# Designing an antibody Fv against the HTH domain of MJ0774

The target was the arsR-type helix-turn-helix domain of MJ0774, an uncharacterized transcriptional regulator from Methanocaldococcus jannaschii. Its site set leucine and tyrosine among glutamates, lysines and serines, so a binder had to cover nonpolar surface while leaving nearby polar groups with partners. All structures and binding outcomes described here were predicted by computation, and none came from an assay.

Target sequence: LTKIDEKVVKEAMHSLGISVGHQILNHLTPAQSEIVRAMAELGGSATVTQLAEYLKKSPSTIGTHLSDIYEMGYIYKEREGNNVYYKLSKELRDVLIGEDDELEM

Starting Fv: VH: QVQLVQSGAEVKKPGASVKVSCKGSGYTFTDHSMHWVRQAPGQRLEWIGEIFPPIGKTKYNQKFKGRVTLTVDISASTAYMELSSLRSEDTAVYYCARARIVDGGGMLLDIWGQGTLVTVSS VL: DVVMTQSPLSLPVTPGEPASISCRSSQSLLDIDGVTYLNWYLQKPGQSPQLLIYGASNRASGVPDRFSGSGSGTDFTLKISRVEAEDVGVYYCMQMLHDPYTFGQGTKVEIK

Computed backbone of the complex, before any changes:
């Protein structure tokens, strides 16, 4: 009974996270959504250069979209040396990568 | 200086496999796709495929699908092309080439390795 | 596959003379982003290819301004305003829009 109750609570919290993630995706343009989905395919973190190469789109266009998504608060950035890595928020990671679909680590 | 240095020439018999290496230096290896192109004697250049090092995602010319495998070793900044079931018509110089995508200019292959001659003969 | 057709296939020139190479694509190389995915390469004798022109008309870094590219859609031209001895080799056009990426037959430029 206790394990069933914990499973039900965990599933409800997971569904809520997915719902919030979908609300975030609804705020993105198709171009922004494509970039966020590419970030998910790359493991949730990428540079402007990596995204441009992966999507085969100009670096300036990628940079502009990333800046807009960052200002909306849906991604964050971390500096590593001379490189800036953009990273998905937890809510976006939950809906685009998902706990159930992730195997490594 | 950006450089791509390939492994040395190979002589193979029909039915064998060959694995060519391509070591990149002078740039961030994980920022660029690596492409492979071959040139048989007296023939045009022929695109084999590409690999995106961060996740090892590949795309192959369908002509080679099933016989070619592209891989990377990120810690060694090295890409590999393996071609199996070799035939005499696979005799060619095999090149690796670094891709870039640029504003207003699209996709291009800006740095090429020196080439690796693979000879397939009985 | 997109067929890339070059002409002429052989082009003997006198040093200082202009040269012009044509490349035709069986499909448009202009994408919705406004970029034309046509590149030009020179393969000098015994060397690997080197990039000359990208996006139909942009010179690669270090390429002399005697090289120019033009065209759009399906018809492209590479011009050398004054051929120098170091320009000998085989010139290739390449499309990088349609899978698989394809090259022209090559145009051999040589001193006559």
């Amino acid at each position: 009974l206790t394990k069933i109750d914990e499973k039900v609570v965990k599933e409800a919290m997971h569904s809520l996270g997915i719902s919030v993630g979908h609300q975030i995706l609804n705020h993105l343009t198709p171009a922004q959504s494509e970039i966020v989905r590419a970030m998910a395919e790359l493991g949730g973190s990428a540079t402007v250069t990596q995204l441009a190469e992966y999507l085969k789109k100009s670096p300036s266009t990628i940079g502009t979209h990333l800046s807009d998504i960052y200002e909306m608060g849906y991604i964050y950035k971390e500096r590593e040396g001379n490189n800036v890595y953009y990273k998905l928020s937890k809510e976006l990671r939950d809906v685009l990568i998902g706990e159930d679909d992730e195997l490594e680590m | 200086q950006v450089q791509l240095v390939q492994s040395g020439a190979e002589v193979k018999k029909p039915g064998a496999s060959v694995k060519v290496s391509c070591k990149g230096s002078g740039y961030t290896f994980t920022d660029h796709s690596m492409h492979w192109v071959r040139q048989a004697p007296g023939q045009r250049l022929e695109w084999i495929g590409e690999i995106f090092p961060p996740i090892g995602k590949t795309k192959y010319n369908q002509k080679f699908k099933g016989r070619v495998t592209l891989t990377v070793d990120i810690s060694a900044s090295t890409a590999y092309m393996e071609l199996s079931s070799l035939r005499s018509e696979d005799t060619a110089v095999y090149y690796c080439a670094r891709a870039r995508i640029v504003d207003g200019g699209g996709m291009l292959l800006d740095i090429w390795g020196q080439g690796t001659l693979v000879t397939v003969s009985s | 596959d997109v067929v890339m057709t070059q002409s002429p296939l052989s082009l003997p020139v006198t040093p200082g003379e202009p040269a012009s190479i044509s490349c035709r694509s069986s499909q448009s190389l202009l994408d919705i982003d406004g970029v034309t995915y046509l590149n030009w390469y020179l393969q000098k004798p015994g060397q690997s290819p080197q990039l000359l022109i990208y996006g139909a008309s942009n010179r690669a870094s270090g390429v002399p301004d005697r090289f120019s590219g033009s065209g759009s859609g399906t018809d492209f031209t590479l011009k050398i305003s004054r051929v120098e001895a170091e320009d000998v080799g085989v010139y290739y056009c390449m499309q990088m829009l349609h899978d698989p990426y394809t090259f022209g037959q090559g145009t051999k430029v040589e001193i006559k």

Numbering runs sequentially along each chain and follows no antibody scheme. Binder residues are marked VH or VL, and unmarked residues belong to the target. Each variant was built on the current lead and compared with it.

## The heavy-chain loops around target E53 and K56

VH H32Y+I55V+A99E was computed to be probably unfavorable. VH Y32 settled against T49 and E53, but the shorter VH V55 no longer reached L42. VH E99 formed a salt bridge with K56 while lying close to E53, where repulsion may have offset the gain.

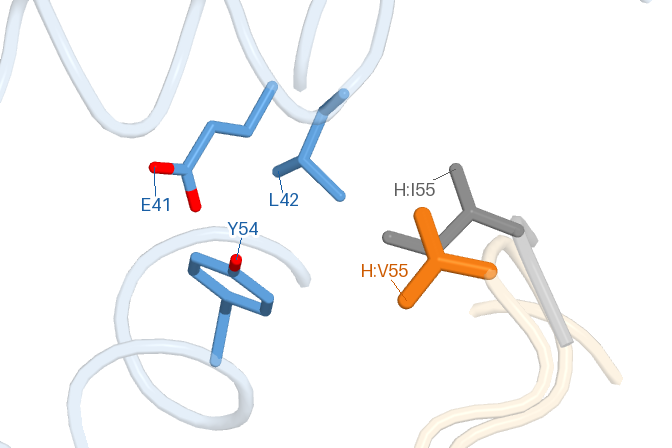
VH I55V near target E41, L42 and Y54, with the old side chain gray, the new one orange and target residues blue. These views use one predicted model apiece and draw its polar contacts as dashes; the description keeps to bonds found in a majority of the models.

VH I101S alone was computed to be unfavorable. The isoleucine in CDR-H3 had covered A52, E53, K56 and K57. Serine hydrogen-bonded to the backbone of A52 and K57 but gave up the packing against the lysines, apparently a poor trade in this background.

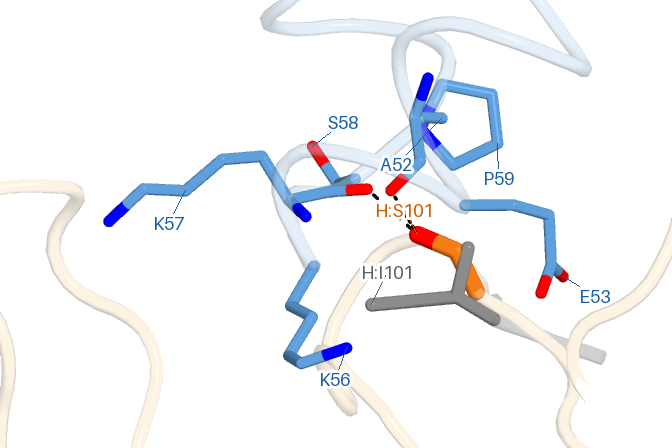
VH I101S beside target A52, E53, K56 and K57.

For VH D31S+K57W, the computed effect was strongly unfavorable. VH D31 had rested on T49, and VH K57 had both hydrogen-bonded to Y54 and lain against it. The variant could not be placed reliably on the target, and the two substitutions' effects could not be separated.

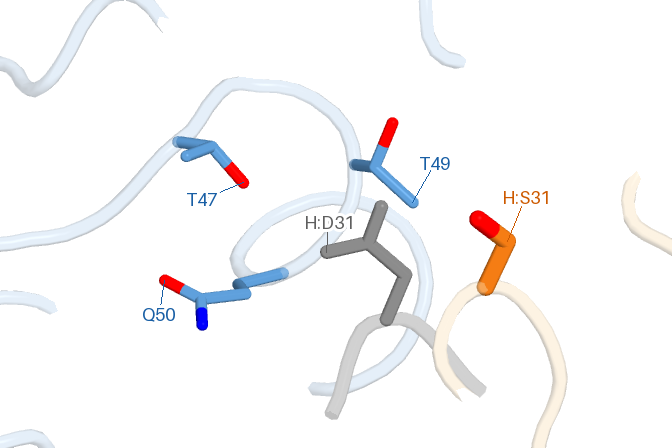
VH D31S with target T47, T49 and Q50.

VH R100N+I101S was computed to be neutral. VH N100 only grazed E53, as the arginine had, while VH S101 kept to A52. VH S33 and VH F52 gained contacts with E53, which may have compensated for the missing isoleucine.

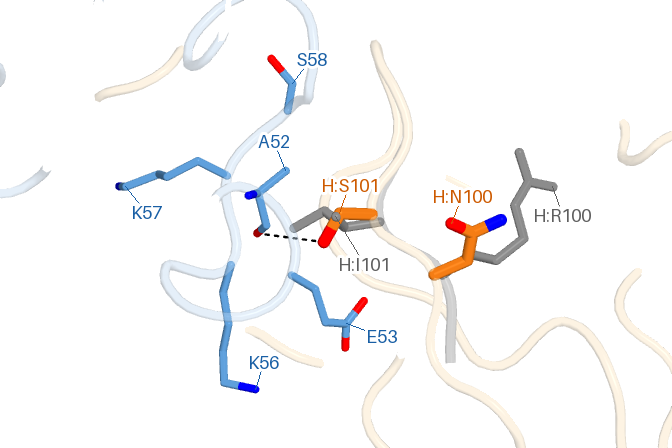
VH R100N+I101S near target A52, E53, K56 and K57.

The computation rated VH E50N+K59Y+A99T as probably unfavorable. VH Y59 removed a positive charge near K56, and VH T99 reached E53, but VH N50 could not keep the glutamate's salt bridge to K56. That loss, along with lost CDR-H3 hydrogen bonds to E53 and S58, plausibly outweighed the relief.

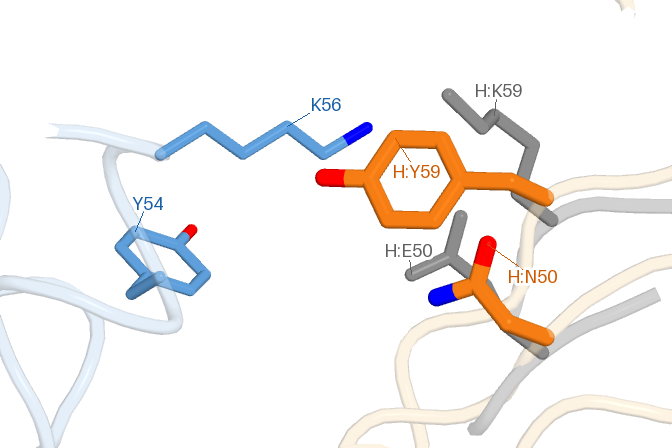
VH E50N+K59Y beside target Y54 and K56.

VH I101N + VL Y37W was also computed to be probably unfavorable. The tryptophan leaned on K56, which the tyrosine had only brushed. VH N101 bonded to the backbone of A52 and K57, but of the isoleucine's broad packing it kept only A52, a possible source of the cost.

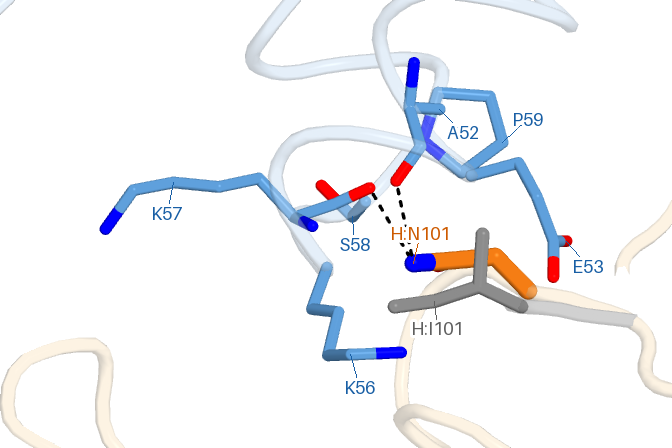
VH I101N with target A52, E53, K56 and K57.

## CDR-H2 at the helical face and CDR-H3 along the target loop

VH H32N+F52M+D103Q was computed to be strongly unfavorable. It removed both the aromatic ring lying on L42, Q50 and Y54 and the carboxylate hydrogen-bonded to S58 and S60. No dependable binding mode emerged, and any of the substitutions could have been responsible.

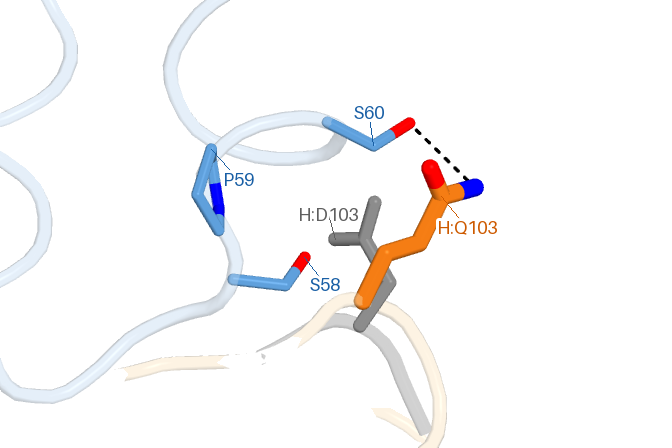
VH D103Q with target S58, P59 and S60.

VH M107I made essentially no computed difference, so the starting design remained the current lead. Isoleucine lay against K56 as methionine had. VH F52 gained contact with E53, while VH I101 drew away from K56 and K57.

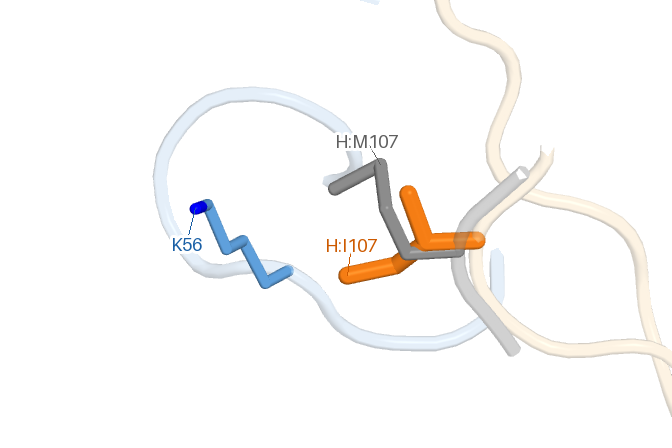
VH M107I beside target K56.

VH P54L+M107I + VL L30V was computed to be favorable and became the current lead. Where proline had scarcely met Q50, VH L54 made a nonpolar contact with L42. VH I107 stayed on K56, VL V30 had no lasting contact, and VH D31 gained a hydrogen bond to Q50. Since VH M107I alone had been neutral, the leucine was a plausible contributor, though it was not tested alone.

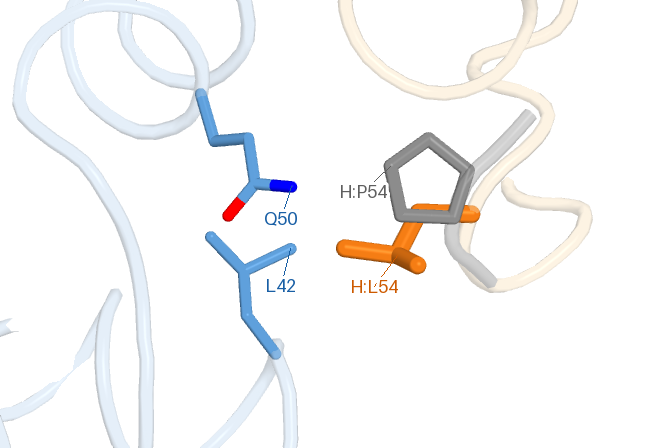
VH P54L near target L42 and Q50.

On this lead, VH H32K+F52T+D103T was computed to be strongly unfavorable. The replaced residues had engaged E53, the patch around Y54, and S60, respectively. The new complex was too uncertain to interpret, as in the earlier variant at these same positions.

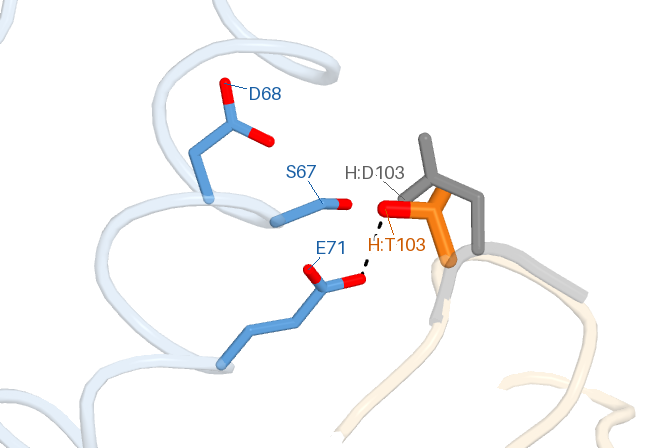
VH D103T near target S67, D68 and E71, with the old binder laid onto the new pose.

VH H32R+F52W likewise gave a strongly unfavorable prediction. VH R32 gained a salt bridge to E53, but VH W52 lay on Y54 and K56 without the phenylalanine's contacts to L42 and Q50. VH L54 also left L42, and VH D31 lost its bond to Q50. The larger side chains may have disturbed the fit along this face.

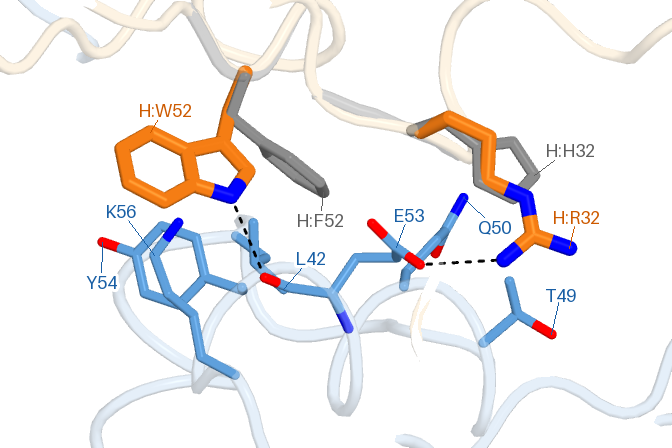
VH H32R+F52W among target L42, Q50, E53, Y54 and K56.

VH I55V+I101S was computed to be slightly favorable, and both substitutions were carried forward. VH V55 kept L42 but left Y54, while VH S101 sat against A52 and E53 and hydrogen-bonded to the K57 backbone. Salt bridges appeared from VH K57 to target E41 and from VL D31 to target K57, and VL Y37 bonded to the K56 backbone. These gains may have narrowly outweighed losses such as the contact of VH L54 with L42. VH I101S alone had been unfavorable, so its effect seemed to depend on its neighbors.

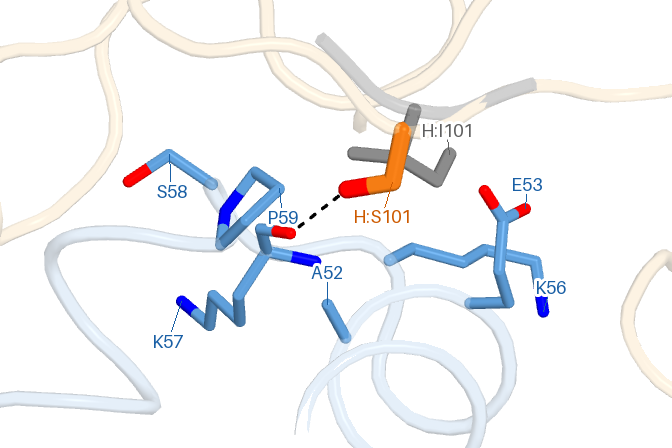
VH I101S among target A52, E53, K56 and K57.

## CDR-H3 and neighboring loops from target E53 to S60

VH R100N was computed to be favorable and joined the current lead. Arginine had only skimmed E53, whereas VH N100 hydrogen-bonded to it through its own backbone. The VH S33 backbone also bonded to E53, and VH I107 closed against it. The benefit probably came from how the loops settled in this background, since the substitution had made no such bond in the earlier, neutral pairing.

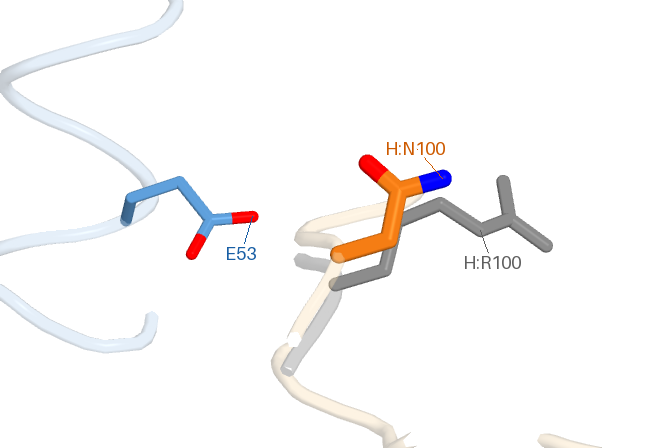
VH R100N beside target E53.

For VH V55R+S101E+D103E, the prediction was strongly unfavorable. Compact residues that had met L42, the K57 backbone and S60 all became longer, charged ones, and no trustworthy pose was found. Crowding or poorly paired charge was a possible cause, but no contacts were available to check this.

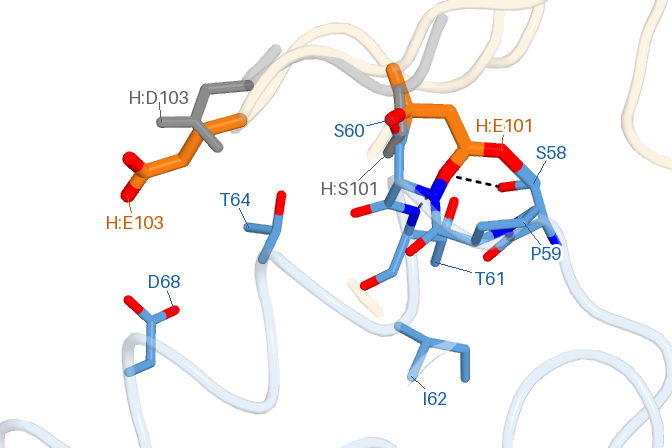
VH S101E+D103E near target S58, P59, S60 and T61, with the old binder laid onto the new pose.

VH I107N was computed to be neutral and was not kept. Asparagine still lay against K56 and replaced the packing on E53 with a hydrogen bond. VH S33 and VH S101 gained bonds to E53 as VH H32 lost hold of it, suggesting an even exchange of partners.

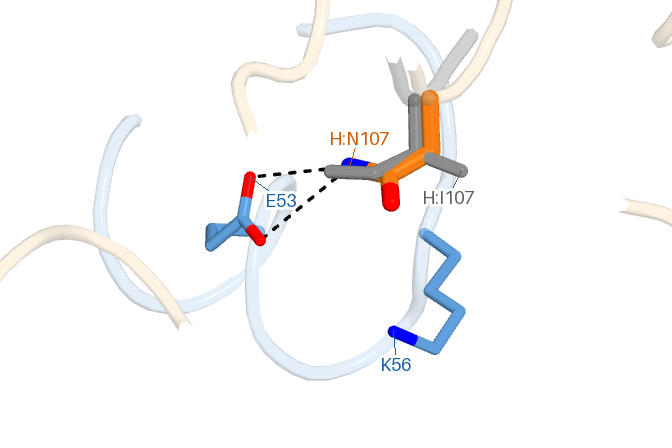
VH I107N with target E53 and K56.

VH H32Y+G104A was computed to be unfavorable. Tyrosine covered T49 and E53 but lacked the histidine's hydrogen bond, and VH A104 made no stable contact where glycine had brushed S58. The backbone bonds from VH S33 and VH N100 to E53 disappeared, as did the bond from VH S101 to K57. Either the larger ring or the loss of glycine's flexibility could have unsettled this network.

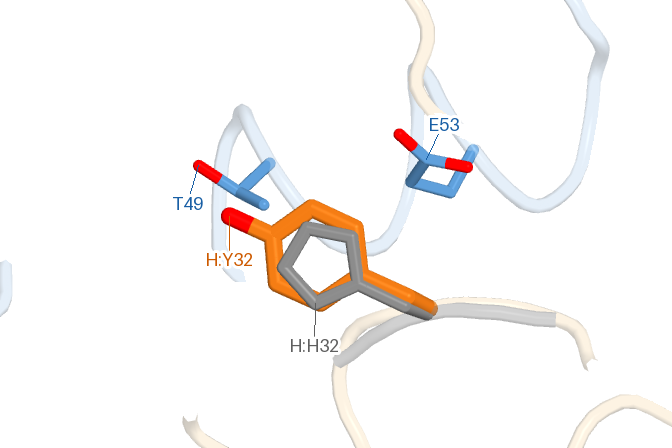
VH H32Y beside target T49 and E53.

## The whole interface

The best design carried VH P54L+I55V+R100N+I101S+M107I + VL L30V. It was computed to be far more favorable than the start, and its interface was predicted with confidence.

Final Fv: VH: QVQLVQSGAEVKKPGASVKVSCKGSGYTFTDHSMHWVRQAPGQRLEWIGEIFPLVGKTKYNQKFKGRVTLTVDISASTAYMELSSLRSEDTAVYYCARANSVDGGGILLDIWGQGTLVTVSS VL: DVVMTQSPLSLPVTPGEPASISCRSSQSLVDIDGVTYLNWYLQKPGQSPQLLIYGASNRASGVPDRFSGSGSGTDFTLKISRVEAEDVGVYYCMQMLHDPYTFGQGTKVEIK

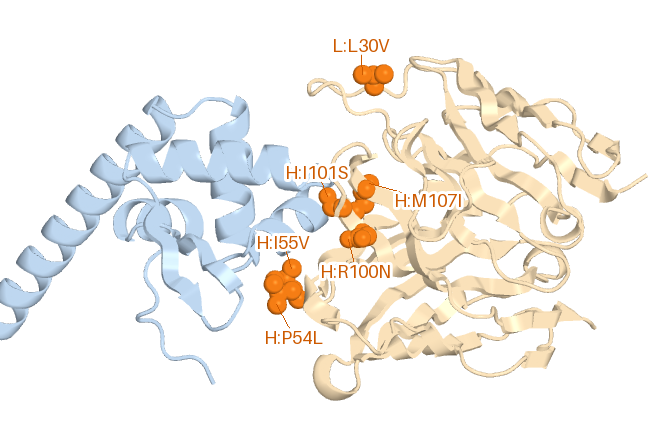
The final complex, with the target pale blue, the binder pale orange and side chains that differ from the start as orange spheres.

The predictions favored nonpolar cover over L42, Q50 and Y54, supplied by VH F52 with the aliphatic VH L54 and VH V55 beside it. They favored surrounding E53 with hydrogen bonds from VH H32 and the backbones of VH S33, VH N100 and VH S101. Serine at VH 101 suited only some backgrounds, whereas VH 107 tolerated methionine, isoleucine or asparagine.

Around this center, the favored design paired opposite charges: VH E50 with target K56, VH K57 with target E41, and VL D31 and VL D33 with target K57. Short acidic side chains also served as hydrogen-bond partners, VH D31 for Q50 and VH D103 for S60.

The predictions disfavored variants that replaced VH D31, VH H32, VH E50, VH F52, VH K57 or VH D103, or that put an acid beside E53, although each of these changes came with others. A new salt bridge or a larger ring did not pay off in variants that also broke up the established packing and hydrogen bonds.